Interviewer: The surface this binder covers is a mostly helical patch, mixing nonpolar and charged side chains, on a CBS domain protein from Nesterenkonia.

The target sequence is: MEDFSDPIARPSGGHTTVPPQDSRIMCVMDLMSRVESVVSVTAPLRDAAALVRGMDAAVLVVGLSHQPMGLITEAALSEVAGKHPEQWEKKRCAALVGASPQPLGLEDPIEAVLARYRVSGAQPLLVLDRDEAVGIIYPDPVFSWCLTQPSAVFDALGLGRDPR

The starting minibinder, 70 residues long, is: MSHAERSRAQRAYKREYERRMRELRRDYERQLRANAGDRAARQAILDDYRRQSLRTTRAFLREFLRRFLP

This is the structural model for those sequences.
């Protein structure tokens, strides 16, 4: 017949303790994480790698005036290490920051994150507020949010879209 | 194809993801019990569990978007 498990999007037993966030527009600020690790654009990639390792986190790269420049991810480090296995650690973080995706704003809807993922794949994205790095949105919380939503929400996001 | 079919497929996909995450959690807990009192081993087990969980979630998210949010 059908599966015996109903969608998890409707809470049970704990309805009053779980905020009704599922019924409102979710924004980047609702799901983002704080910036945990920072490196200079002039630092060697081994410094970024040391910060990413063990947490699979993204590292914020800042310029000489401490301005946000972009993120370095484990995926980017793995790629450069595969291509330049004897040289990659000495390369500067500047070499990878130019490929960073454009940042998001605090109040961007999660739809904007999903649109980015469709184009460029799921990856950490930097969140700026008035040119300051205020957070990083990771794919894990976004996927958790997706799993809590009714299928009708995704139909509205996908079915109402024009052809690709 | 149909709205109802897509909804059932999404729920089945969610169950598969949850099943895989429970498997990772059980393996993690088993490894912790086998290494009681070994702080370095337990830290390595935690790091590996976090890494596997993140990789699994990202793989499922990538495939979810491909299948259900074109």
């Amino acid at each position: 017949m059908e599966d015996f498990s109903d969608p998890i999007a409707r809470p049970s037993g704990g309805h009053t303790t779980v905020p009704p966030q599922d019924s409102r527009i979710m924004c980047v600020m609702d799901l983002m994480s704080r910036v945990e690790s920072v490196v200079s654009v002039t630092a060697p990639l081994r410094d970024a790698a040391a910060l990413v390792r063990g947490m699979d986190a993204a590292v914020l790269v800042v310029g000489l005036s401490h301005q946000p420049m972009g993120l370095i991810t484990e995926a980017a480090l793995s790629e450069v290490a595969g291509k330049h296995p004897e040289q990659w650690e000495k390369k500067r973080c500047a070499a990878l920051v130019g490929a960073s995706p454009q940042p998001l704003g605090l109040e961007d809807p999660i739809e904007a994150v999903l649109a980015r993922y469709r184009v460029s794949g799921a990856q950490p994205l930097l969140v700026l507020d008035r040119d300051e790095a205020v957070g990083i949105i990771y794919p894990d919380p976004v996927f958790s949010w997706c799993l809590t939503q009714p299928s009708a929400v995704f139909d509205a996001l996908g079915l109402g879209r024009d052809p690709r | 194809m149909s709205h109802a079919e897509r909804s059932r497929a999404q729920r089945a996909y969610k169950r598969e993801y949850e099943r895989r995450m429970r498997e990772l959690r059980r393996d993690y807990e088993r490894q912790l019990r086998a290494n009681a009192g070994d702080r370095a081993a337990r830290q390595a087990i935690l790091d590996d569990y976090r890494r596997q969980s993140l990789r699994t979630t990202r793989a499922f998210l990538r495939e979810f978007l491909r299948r259900f949010l074109p």

How do the two meet?

Designer: The binder's two helices lie across the target's Phe143. The first also reaches target Leu147, Ser151 and Asp155, and the second meets target Tyr117, Pro139 and Asp140. None of these binders has been made or assayed, so all structures and outcomes are predictions.

Interviewer: Each step mutates the parent, the best binder so far. What does Arg62Asn do?

Designer: Arg62, on the second helix, has no lasting contact with the target. With asparagine, predicted binding is much stronger, and this becomes the parent. Asn62 hydrogen-bonds to the backbone of target Ala122, and the binder shifts: its Arg58 leaves target Pro139 for Ala122, and its Leu65 reaches target Leu114. A short amide probably suits this close approach to the backbone better than a long, charged chain.

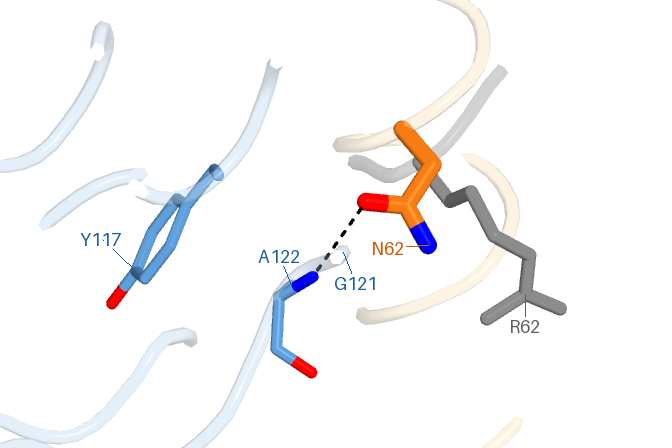
Arg62Asn, with the old side chain in gray, the new one in orange, and target Tyr117, Gly121 and Ala122 in blue. Dashes in these pictures mark polar contacts in a single prediction; the discussion ignores those that don't recur across predictions.

Interviewer: What about Phe64Trp?

Designer: Phe64, on the second helix, rests against target Phe143, Cys146 and Phe154. The mutant is a far poorer predicted binder. It has no reliable placement on the target, perhaps because the double ring is too large for this nonpolar site.

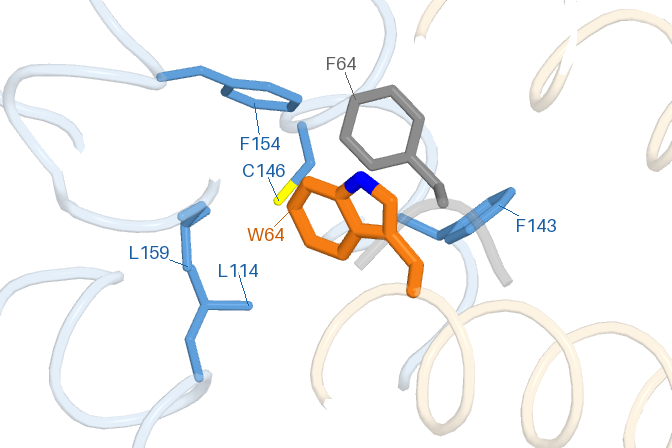
Phe64Trp among target Leu114, Phe143, Cys146 and Phe154.

Interviewer: And Tyr17Met, on the first helix?

Designer: Tyr17 lies against target Phe143 and Leu147. Methionine is expected to hurt badly, and the bound arrangement becomes uncertain. Though nonpolar, a flexible chain may be a poor substitute for a broad, flat ring.

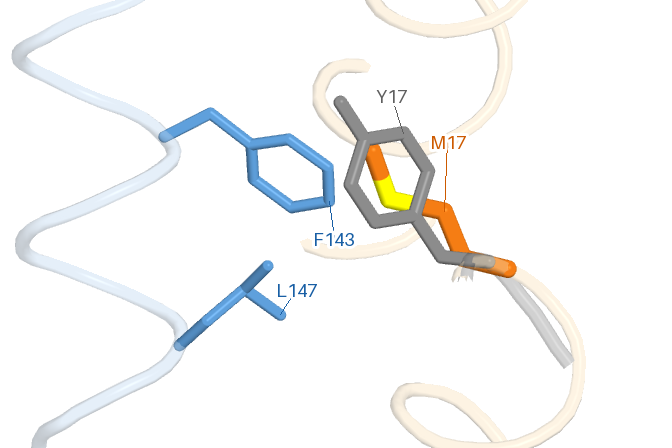
Tyr17Met laid onto the parent's pose, beside target Phe143 and Leu147.

Interviewer: What happens with Pro70Ala?

Designer: Pro70 ends the binder's tail and only grazes target Phe154, Asp155 and Leu159 through Arg161. The predicted effect is negative. Alanine brushes target Arg118 and Arg161, while binder Arg58 loses its hold on target Ala122. That loss may contribute, but such faint tail contacts explain little.

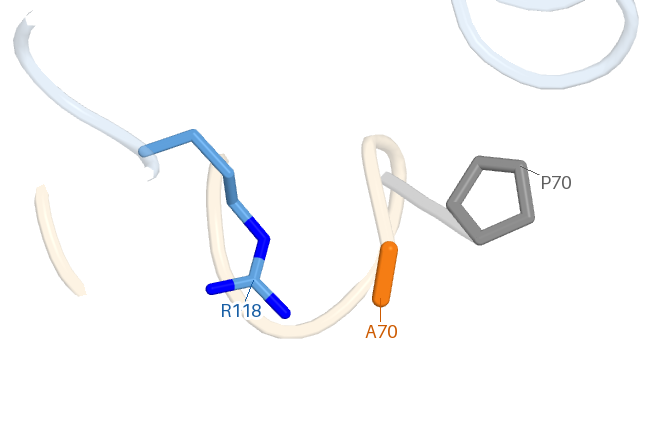
Pro70Ala near target Arg118, with the parent laid onto the new pose.

Interviewer: How does Tyr17Ile fare?

Designer: It replaces the ring that meets target Phe143 and Leu147, and predicted binding is much weaker. No dependable pose emerges. With both methionine and isoleucine falling short, the position seems to need aromatic shape as well as nonpolar surface.

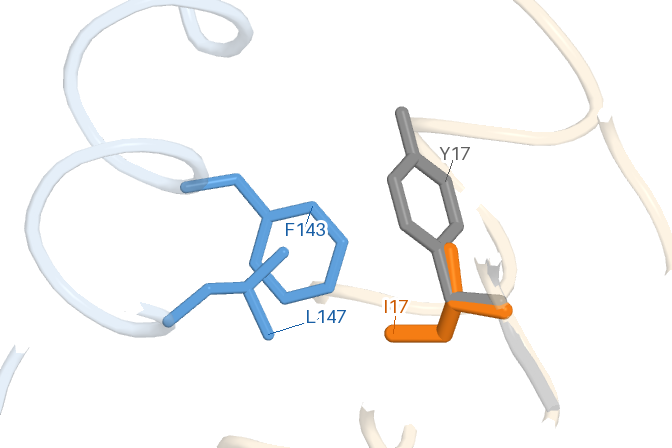
Tyr17Ile laid onto the parent's pose, next to target Phe143 and Leu147.

Interviewer: And Pro70Leu?

Designer: The proline is again only loosely against target Phe154, Asp155 and their neighbours. Leucine has a strongly negative predicted effect. The complex is too uncertain to read, so the contacts offer no explanation.

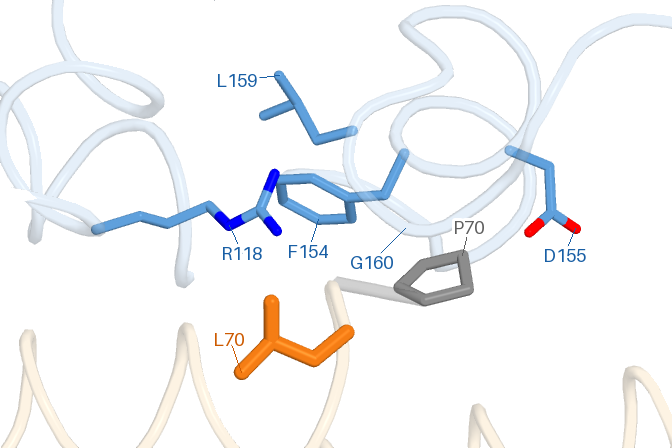
Pro70Leu with target Arg118, Phe154, Asp155 and Leu159.

Interviewer: What does Arg6Leu do?

Designer: Arg6, early in the first helix, forms a salt bridge with target Asp155. The mutant is a much poorer predicted binder. Leucine finds no stable partner, and losing the charge pair is the likely cost.

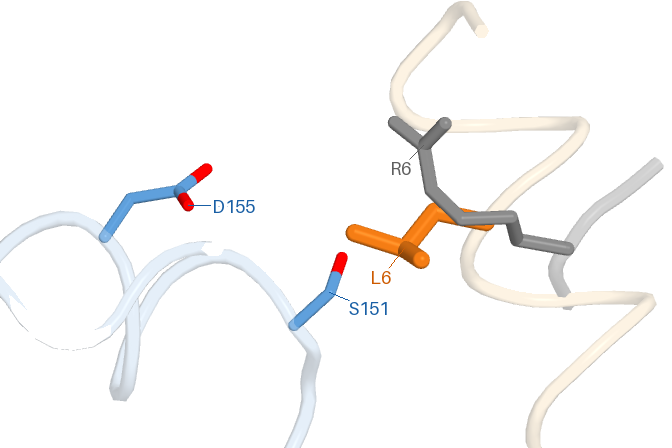
Arg6Leu beside target Ser151 and Asp155.

Interviewer: What about Phe68Asn?

Designer: Phe68, at the end of the second helix, makes only glancing contact with target Phe154. Even so, the mutation is expected to hurt greatly, and the binder cannot be placed with confidence. So light a contact doesn't account for that. The ring might support the binder's own fold, and asparagine is also a weak helix former.

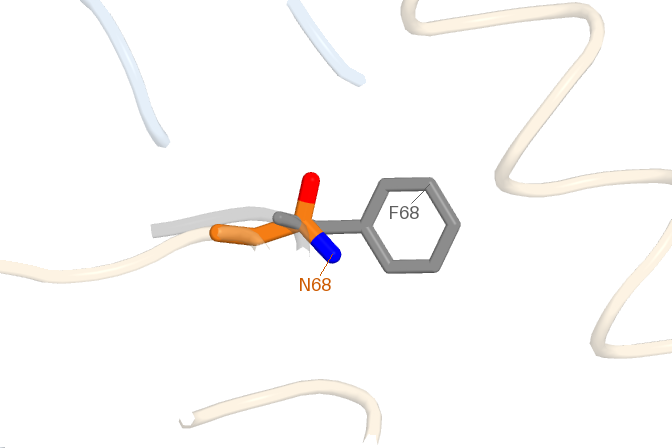
Phe68Asn laid onto the parent's pose, with no target residue near enough to draw.

Interviewer: And Leu65Tyr?

Designer: Leu65, on the second helix, nestles against target Leu114 and Tyr117. Predicted binding is far weaker with tyrosine, and there is no trustworthy pose. A longer, rigid side chain with a polar tip may not fit where leucine does.

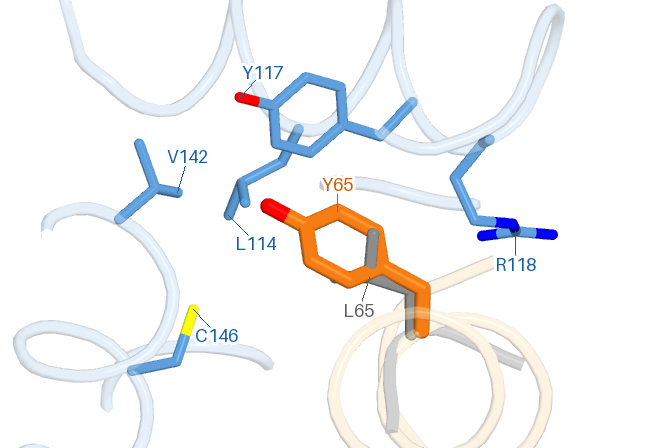
Leu65Tyr laid onto the parent's pose, among target Leu114, Tyr117 and Arg118.

Interviewer: What comes of Arg58Ala?

Designer: Arg58, on the second helix, forms a salt bridge with target Asp56, and both touches target Ala122 and hydrogen-bonds to its backbone. The alanine version is a better predicted binder and becomes the parent, keeping Asn62. Ala58 just skims Ala122, and binder Arg50 loses contact with target Met55, so the contacts don't explain the gain. Possibly alanine steadies the helix, or spares the cost of pinning down a long side chain.

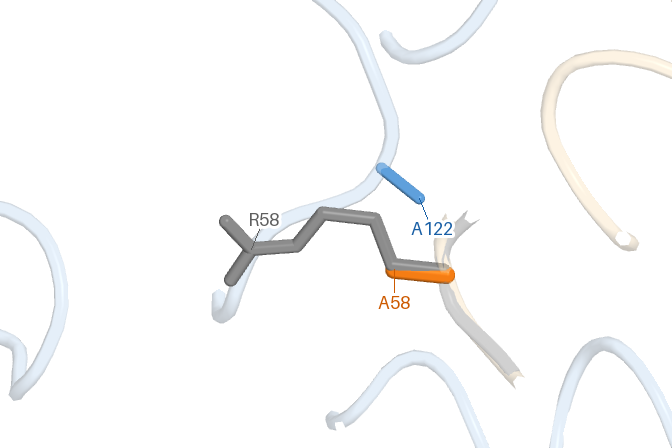
Arg58Ala near target Ala122, with the previous parent laid onto the new pose.

Interviewer: How about Phe64Gln?

Designer: The phenylalanine still sits among target Phe143, Cys146 and Phe154. Glutamine's predicted effect is strongly negative, with no convincing bound arrangement. A polar amide probably suits these neighbours poorly. Taken with tryptophan, this suggests that both size and nonpolar character matter here.

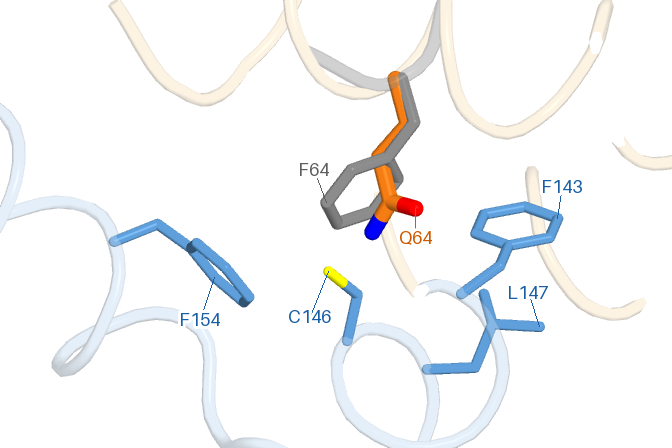
Phe64Gln laid onto the parent's pose, with target Phe143, Cys146, Leu147 and Phe154.

Interviewer: And Leu46Met?

Designer: Leu46, earlier in the second helix, has no consistent target contact. Predicted binding is essentially unchanged, so the parent stays. Methionine finds no partner either, although binder Asp47 now touches target Arg53. The position probably lies outside the working interface.

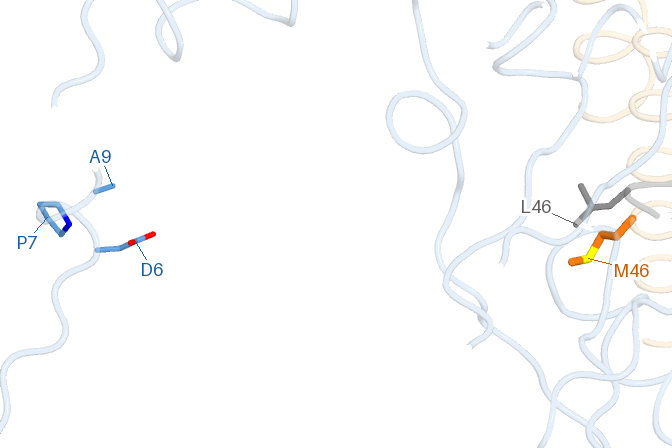
Leu46Met with target Asp6, Pro7 and Ala9.

Interviewer: What does Gln10Glu do?

Designer: Gln10, on the first helix, leans on target Ser151 and Phe154. The mutation is expected to hurt substantially. Glutamate hydrogen-bonds to Ser151 and the pose moves: binder Leu54 and Thr57 reach target Pro139, and Leu54 also meets target Ala57, but binder Leu69 leaves target Leu114. A negative charge may be unwelcome near the target's Phe154 and acidic Asp155.

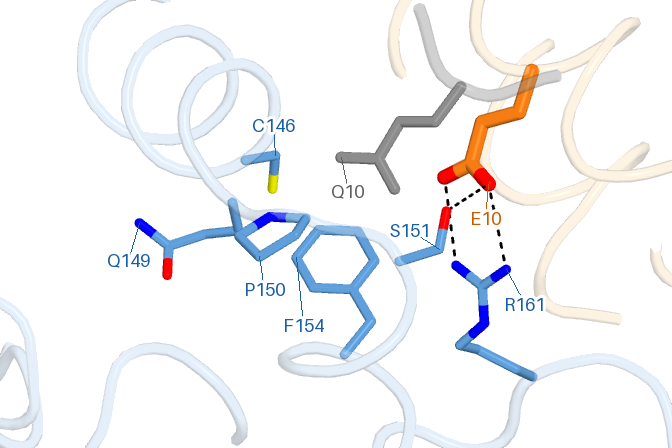
Gln10Glu near target Gln149, Ser151 and Phe154.

Interviewer: What about Pro70Gln?

Designer: In the current parent, Pro70 hydrogen-bonds through its backbone to target Arg118. The predicted effect is about neutral, and the mutation is not kept. Gln70 makes a backbone-to-backbone hydrogen bond with target Arg161. Binder Asp47 and Leu54 gain contact with target Arg53 and Ala57 respectively, while binder Leu69 loses target Leu114. These trades may cancel, though they don't show why glutamine is tolerated when alanine and leucine, in an earlier parent, are not.

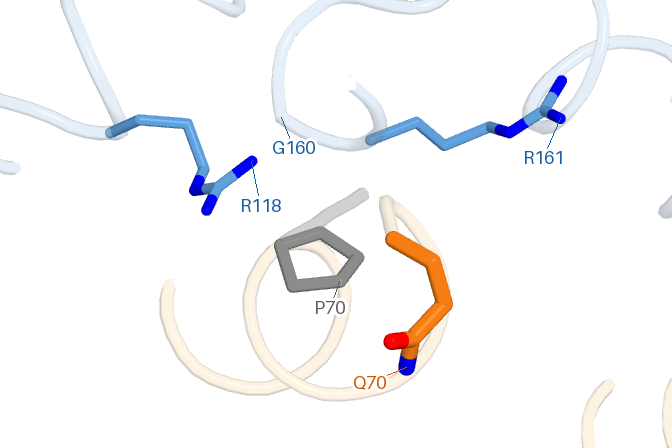
Pro70Gln with target Arg118, Gly160 and Arg161.

Interviewer: And Arg6Glu?

Designer: Arg6 is still paired with target Asp155. Reversing the charge makes a far poorer predicted binder. Glu6 scarcely reaches target Ser151, and the binder repositions, gaining contacts that include a hydrogen bond from its Gln10 to Ser151, while its Leu69 comes off target Leu114. As with leucine, the missing salt bridge is the likely cause, perhaps now with added repulsion.

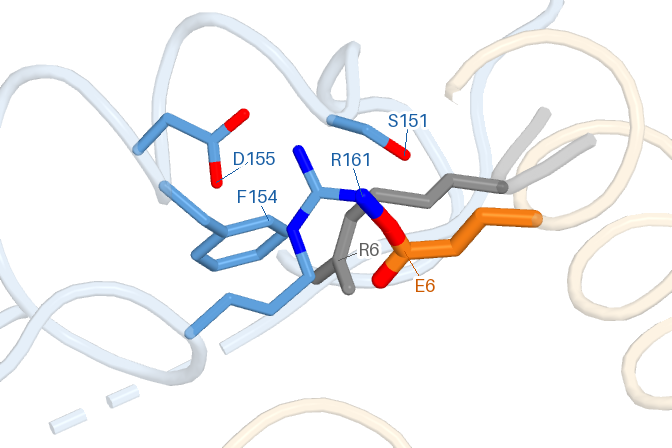
Arg6Glu near target Ser151, Phe154 and Asp155.

Interviewer: How does Lys14Phe turn out?

Designer: Lys14, on the first helix, lies along target Leu147. Predicted binding is weaker with phenylalanine. The ring touches both target Phe143 and Leu147, and binder Leu54 and Thr57 pick up target Pro139, but binder Leu69 again loses target Leu114. The added bulk may disturb the fit elsewhere, so extra nonpolar contact need not be a gain.

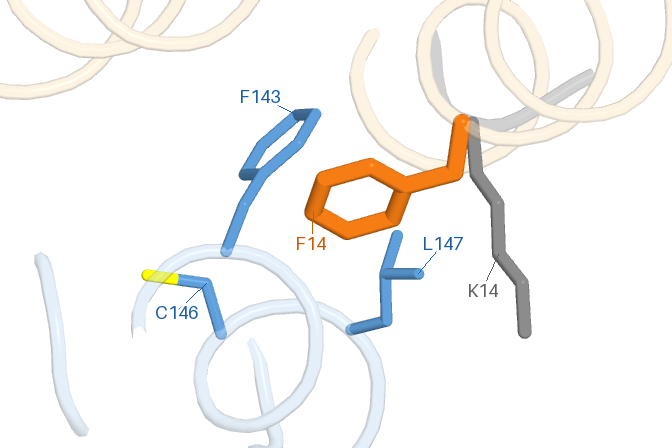
Lys14Phe beside target Phe143, Cys146 and Leu147.

Interviewer: What happens with Leu54Arg?

Designer: In this parent, Leu54 on the second helix has no persistent target contact. Arginine is expected to help, and it is carried forward. It settles against target Ala57 as the pose shifts. Its reach and positive charge may suit a region near the target's acidic Glu74 and Asp140, although no salt bridge from Arg54 is predicted.

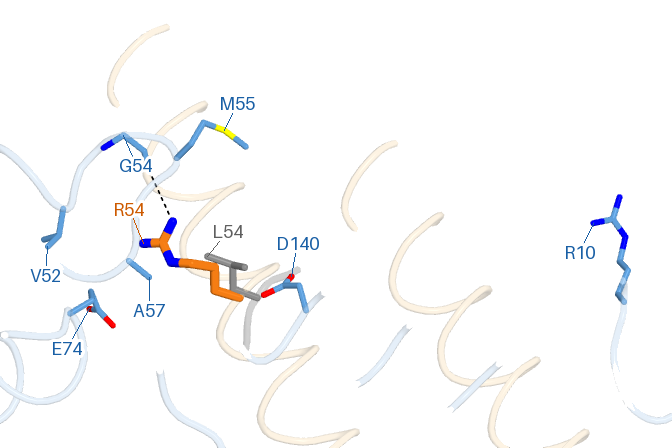
Leu54Arg among target Met55, Ala57, Glu74 and Asp140.

Interviewer: Which design comes out best overall?

Designer: The one combining Arg62Asn, Arg58Ala and Leu54Arg. It is a far better predicted binder than the start, with a confidently modelled interface.

Its sequence is: MSHAERSRAQRAYKREYERRMRELRRDYERQLRANAGDRAARQAILDDYRRQSRRTTAAFLNEFLRRFLP

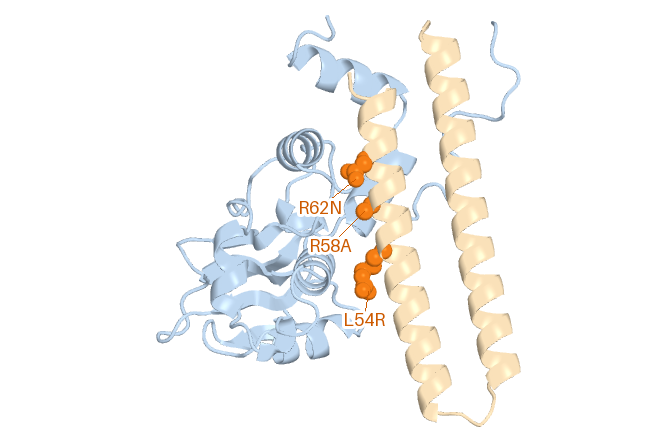
The whole final complex, with the target in pale blue, the binder in pale orange, and the side chains from Leu54Arg, Arg58Ala and Arg62Asn as orange spheres.

Interviewer: So what does this target want from a binder?

Designer: The predictions favor a closely fitted nonpolar core. Binder Tyr17, Phe60, Leu61 and Phe64 gather around target Phe143, and binder Leu65 covers target Leu114 and Tyr117. The steps support an aromatic ring at binder position 17, phenylalanine at 64 and 68, and leucine at 65. The case for 60 and 61 rests on contacts alone.

Around that core, they favor arginine at binder position 6 to pair with target Asp155, neutral glutamine at 10 and lysine at 14. On the second helix, they favor a short amide at 62 for the backbone of target Ala122, a small residue at 58 and arginine at 54.

They argue against enlarging the core residues at 64 and 65, putting polar amides at 64 or 68, removing the ring at 17 or adding one at 14, and placing acids at 6 or 10. At the tail, proline or glutamine is the safer predicted choice over alanine or leucine.